The target is the bacterial thiamine biosynthesis protein ThiS.

Target sequence: MKIILNGEEREIEERILSHALCELDFGDAVVATAVNERFVPASQRSAIELNDGDRLEVLAPMQGG

Starting nanobody, numbered sequentially along the chain: QVQLQESGGGLVQAGGSLRLSCAASGFTDDSYIDGWYRQAPGKEREFVAWININDNTLYADSVKGRFTISRDNAKNTVYLQMNSLKPEDTAVYYCARIDWDSGGSTTYWGQGTQVTVSS

Structure prediction before any mutation:
Amino acid sequence: MKIILNGEEREIEERILSHALCELDFGDAVVATAVNERFVPASQRSAIELNDGDRLEVLAPMQGG
Amino acid sequence: QVQLQESGGGLVQAGGSLRLSCAASGFTDDSYIDGWYRQAPGKEREFVAWININDNTLYADSVKGRFTISRDNAKNTVYLQMNSLKPEDTAVYYCARIDWDSGGSTTYWGQGTQVTVSS
Repeated sequence: MKIILNGEEREIEERILSHALCELDFGDAVVATAVNERFVPASQRSAIELNDGDRLEVLAPMQGG
Repeated sequence: QVQLQESGGGLVQAGGSLRLSCAASGFTDDSYIDGWYRQAPGKEREFVAWININDNTLYADSVKGRFTISRDNAKNTVYLQMNSLKPEDTAVYYCARIDWDSGGSTTYWGQGTQVTVSS
């Protein structure tokens, strides 16, 4: 399916948010996530299913360096 | 005692601008994301913008190009510059810090500041 990750289209195979984050190389990452403009805490990621065209925002507290 | 103090809300006409401020105090961790959220009557609280400690930013699509999040490290203050305001931007705006320590995260919320955009 296609999602919009931080404003860019990405193709993913996993539907469950926690699994999709692993597929996108955020598996053990310290990140904040929002789906379709709603904040999703880490504890709820396994209960969230992504749909085609969903918007996913992912930001780490520290990037680069 | 950790604290987030918001200011700058008010009434503005459509097409106008406002700048919100969020002063953070009492935080000791260096792993965090600051952000703005908003909640209109009868709706769920929505993500508006995030900024991390390296000044990487993300915005909700509904505000891209109109709102800018920024930070002043000397004042430990996060700003939201809101331009080209629309009546649909009417909401209570909350700042929040997602703070990571020892293996978990805690989200700290400000009290909220009302922004009303009249047509």

All structures and binding outcomes here are computed predictions, not experimental measurements.

## Variant 1: I33L

I33L in the binder is a probable impairment relative to the starting design, our first reference. In CDR1, I33 rests against target L59, A60 and P61, but with leucine the binder cannot be placed reliably. The two side chains are equal in size and both hydrophobic, so the position of the branch may matter here. I33 stays.

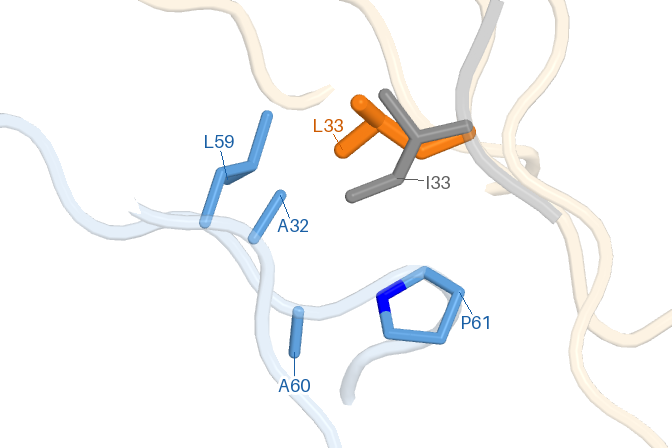
I33L beside target A32, L59, A60 and P61, with the old side chain gray, the new one orange and target residues blue. Only one of the repeated predictions is pictured each time, with dashes for its possible hydrogen bonds; a bond that most other predictions lack is treated as absent in the text.

## Variant 2: W50T

Modeling suggests that W50T greatly loosens binding compared with the reference. W50, in CDR2, spreads across target A32, T33, A34, F39, E57 and L59, mostly strand residues. The threonine variant has no dependable pose, plausibly because a small polar side chain cannot cover so broad a patch. The edit is dropped.

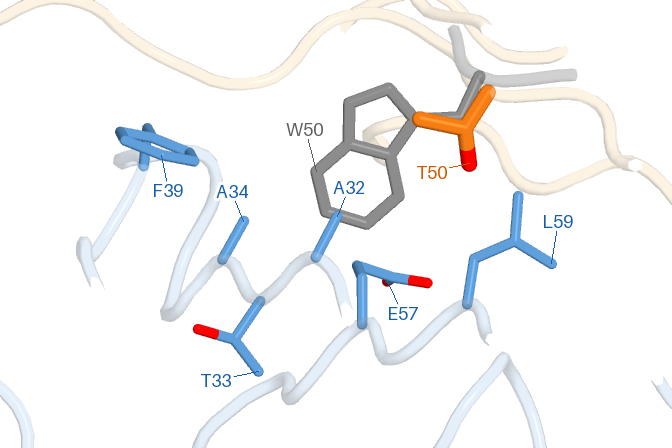
W50T with target A32, T33, A34, F39, E57 and L59.

## Variant 3: W50L+N56D

W50L+N56D likely disfavors complex formation. Leucine keeps binder position 50 hydrophobic but lacks the wide ring, while aspartate puts a charge where N56 only grazed target L59 and Q63. The new complex is too uncertain to read. Lost ring packing would fit the W50T result, but the two edits cannot be separated, and neither is kept.

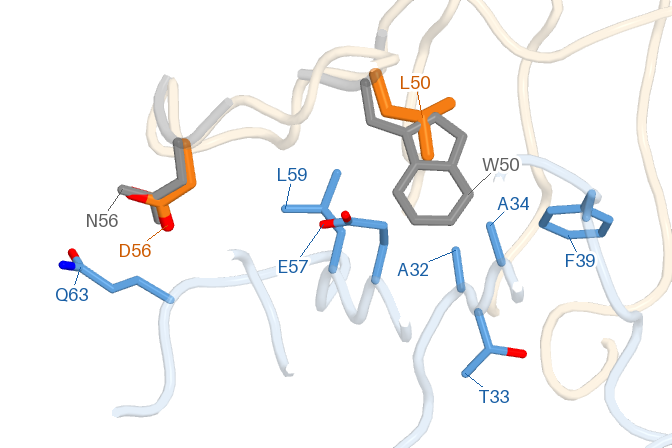
W50L+N56D with target residues including A34, F39, L59 and Q63.

## Variant 4: D30S

The D30S variant will presumably bind on par with the reference. D30, in CDR1, just brushes target M62, and serine makes no lasting contact, so this position seems to contribute little. Elsewhere, binder S62 gains a hydrogen bond to target E37, and binder W100 loses contact with target A32. The reference is unchanged.

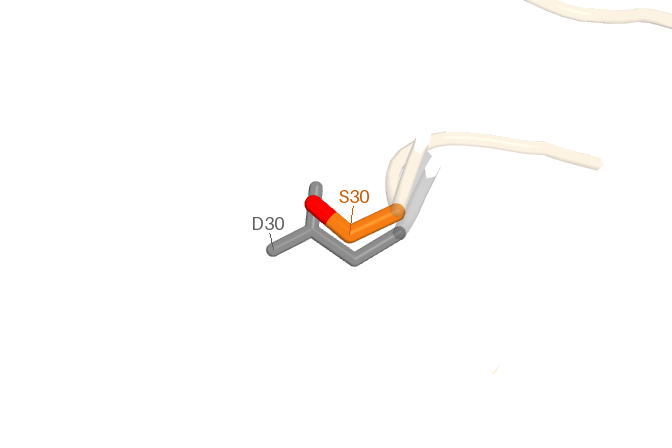
D30S, with no target residue near enough to draw.

## Variant 5: D29E

With D29E, predicted binding holds steady. Neither acid engages the target consistently from this CDR1 position, so moving the charge out by one carbon appears to offer nothing. D29 remains.

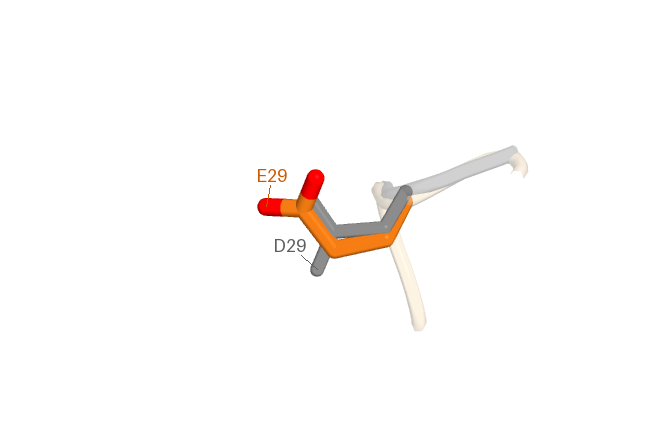
D29E, with no target residue in drawing range.

## Variant 6: I53V

I53V is probably a wash. Both versions of this CDR2 residue lie against target M62 and form a backbone-to-backbone hydrogen bond with target P61, a bond that need not depend on the lost methyl group. Binder S62 again picks up a hydrogen bond to target E37, without evident benefit. The edit is not adopted.

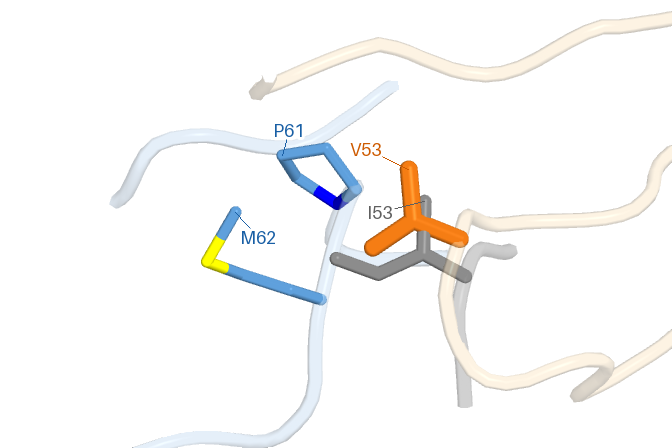
I53V next to target P61 and M62.

## Variant 7: I53L+N54Q

The modeled complex suggests that I53L+N54Q tightens binding. Binder L53 preserves the backbone bond to target P61 and the contact with M62, and now also packs against P61. Binder Q54 keeps the hydrogen bond to the target Q63 backbone while adding packing with M62 and Q63. Binder W100 loses touch with target A32.

Fuller coverage of this target loop by CDR2 may explain the gain, though neither edit can claim it alone. The pair is carried forward in the new reference.

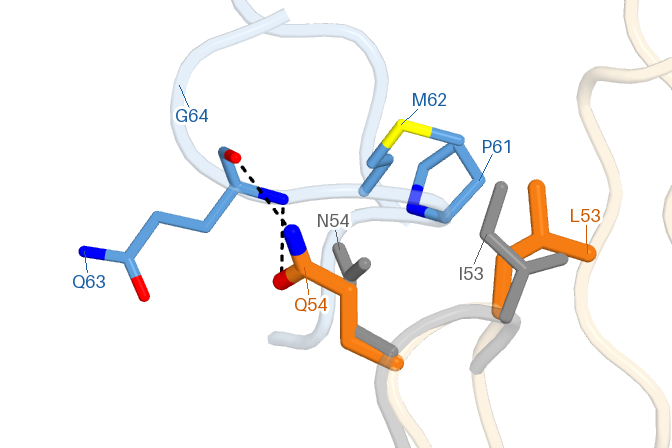
I53L+N54Q along target P61, M62, Q63 and G64.

## Variant 8: S31M

S31M likely favors complex formation. In CDR1, serine hardly reaches target V30 and P61, whereas methionine settles against P61. A long, flexible, nonpolar side chain suits the hydrocarbon face of a proline ring, which may account for the improvement. M31 joins the reference.

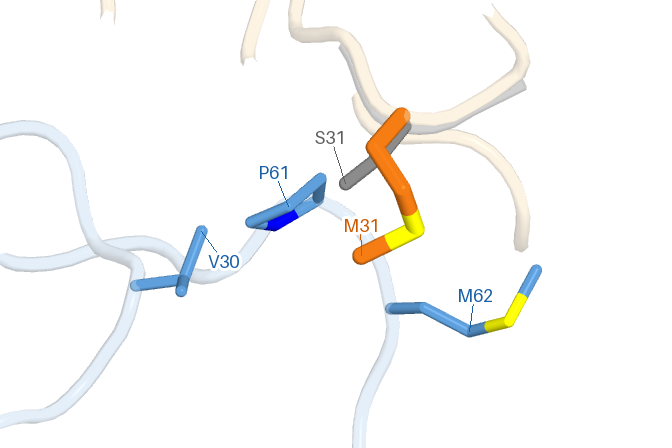
S31M near target V30, P61 and M62.

## Variant 9: D99V

The D99V variant is expected to bind about as well as the reference. Neither side chain at this CDR3 position has a stable target contact, which may be why trading a charge for a hydrophobic group matters so little. D99 stays.

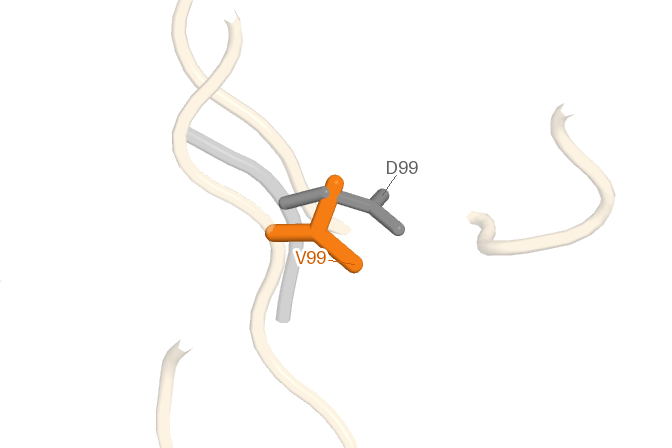
D99V, with no target residue close enough to show.

## Variant 10: N52Y

For N52Y, the computed verdict is much weaker binding. N52, in CDR2, sits against target L59 and P61 and hydrogen-bonds to the backbone of A60 between them. Tyrosine yields no trustworthy pose. Its ring probably neither fits this space nor reproduces the small amide's bond, and the edit is discarded.

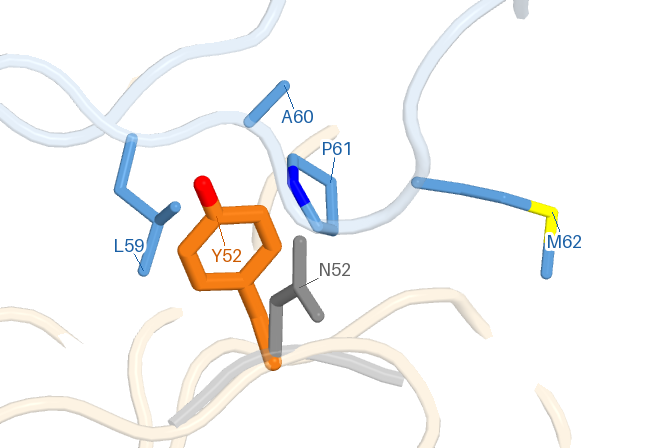
N52Y laid onto the reference pose, with target L59, A60, P61 and M62.

## Variant 11: N52I

N52I is probably a severe impairment. Isoleucine is much nearer asparagine in size, yet the binder's placement is again uncertain. Its side chain cannot bond to the target A60 backbone, so the two substitutions together suggest a need for both compact shape and a well-placed polar group. N52 is retained.

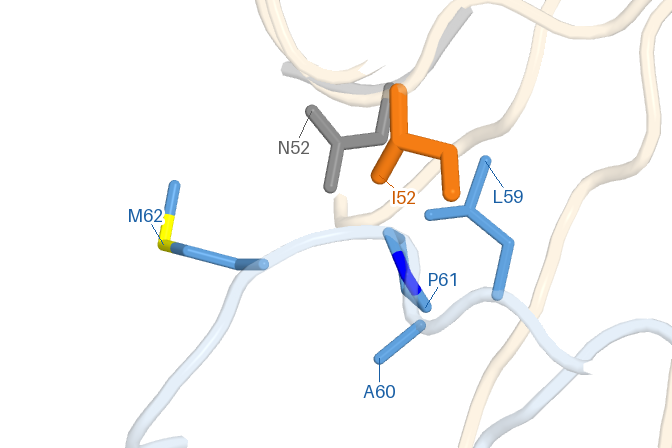
N52I superimposed on the reference pose, beside target L59, A60, P61 and M62.

## Variant 12: Y32W

Modeling suggests that Y32W leaves binding essentially unchanged. Either aromatic ring at this CDR1 position only skims target P61, so the extra surface apparently goes unused. Elsewhere, binder D61 loses its packing against target R55. The reference keeps Y32.

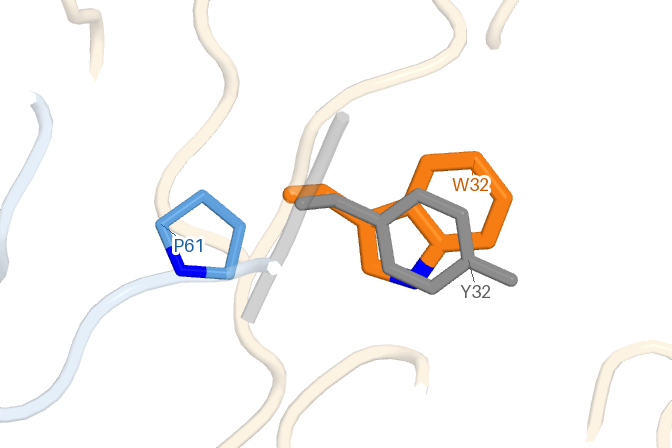
Y32W beside target P61.

## Variant 13: W50V+L53D

W50V+L53D likely disfavors complex formation strongly. Valine removes the binder's large ring from the target strands, and aspartate introduces a charge where L53 met the nonpolar target P61 and M62. Either could be costly, and there is no reliable pose to inspect. The result agrees with the other W50 replacements but does not isolate L53D. Both edits are dropped.

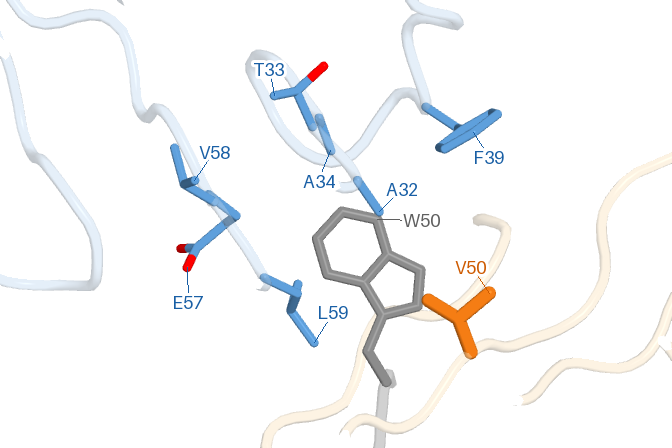
W50V with target A32, T33, A34, F39, E57, V58 and L59.

## Variant 14: Y32F+I33Y

The Y32F+I33Y variant will presumably bind far more weakly than the reference. Binder Y32 has only a glancing contact with target P61, while binder I33 nestles against target L59, A60 and P61. No convincing complex emerges for the pair. Because position 32 tolerated tryptophan and position 33 suffered even with leucine, crowding by Y33 is the likelier cause, though it is untested alone. Neither edit is kept.

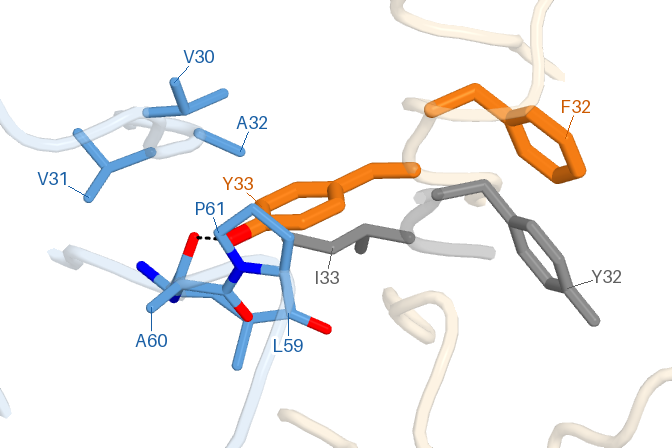
Y32F+I33Y with target V30, V31, A32, L59, A60 and P61.

## Variant 15: S105E

With S105E, predicted binding improves. This CDR3 serine has no persistent target contact. Glutamate reaches a target helix, where it packs against A42, hydrogen-bonds to the A42 backbone and forms a salt bridge with R45. Its length and negative charge both seem suited to the site.

Packing also shifts elsewhere: binder W100 regains target A32 and binder T107 meets target F39, while binder W50 and D61 lose packing with target F39 and R55, respectively. This variant becomes the reference.

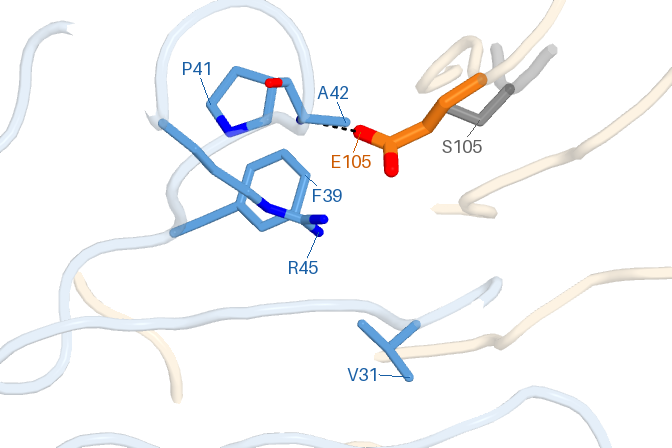
S105E with target V31, F39, P41, A42 and R45.

## Variant 16: I98V

I98V is probably neutral. Valine still reaches target F39 from CDR3, so the extra methyl group appears dispensable. Binder W50 adds a contact with target V58, and binder D61 loses its backbone hydrogen bond to target E37. I98 stays.

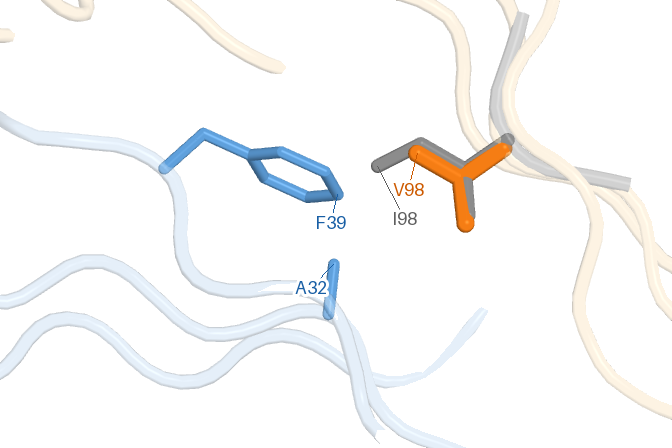
I98V near target A32 and F39.

## The best design

The top-ranked design carries S31M+I53L+N54Q+S105E. It is predicted to bind far better than the starting design, with moderate confidence in the modeled interface.

Final sequence: QVQLQESGGGLVQAGGSLRLSCAASGFTDDMYIDGWYRQAPGKEREFVAWINLQDNTLYADSVKGRFTISRDNAKNTVYLQMNSLKPEDTAVYYCARIDWDSGGETTYWGQGTQVTVSS

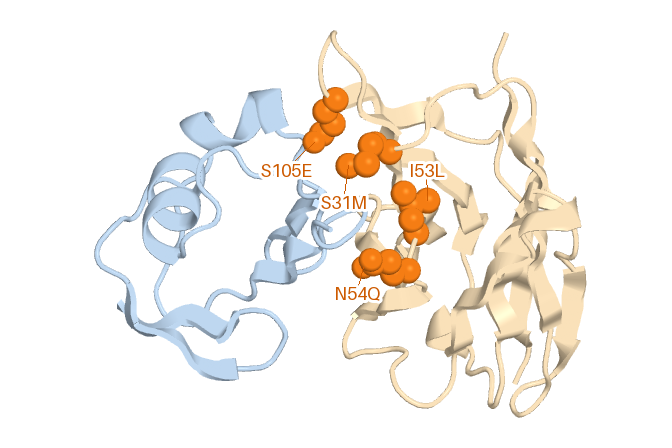
The whole final complex, with the target pale blue, the binder pale orange and side chains that differ from the start as orange spheres.

## What ThiS wants from a binder

The predictions favor a binder core of a broad tryptophan at 50 over the target strands, isoleucine at 33 against target L59 to P61, and a compact asparagine at 52 bonding to the target A60 backbone. Around that core they reward reach: methionine at 31 and the leucine and glutamine pair at 53 and 54 cover the target's P61 to Q63 loop, while glutamate at 105 engages target A42 and R45.

The modeled interface also includes contacts that no edit tests directly. In the binder framework, Y37 meets target F39, F47 meets target A34 and E37, L58 meets target N6, E57 and L59, and E44 and D61 form salt bridges with target R38 and R55. Binder W100 covers target V30 to A32 and P61.

The edits tried at binder positions 29, 30, 98 and 99, like Y32W, make little computed difference. The predictions argue against shrinking W50, reshaping I33, or giving position 52 a bulky or purely nonpolar side chain. They favor preserving that core and extending matching chemistry from its edges.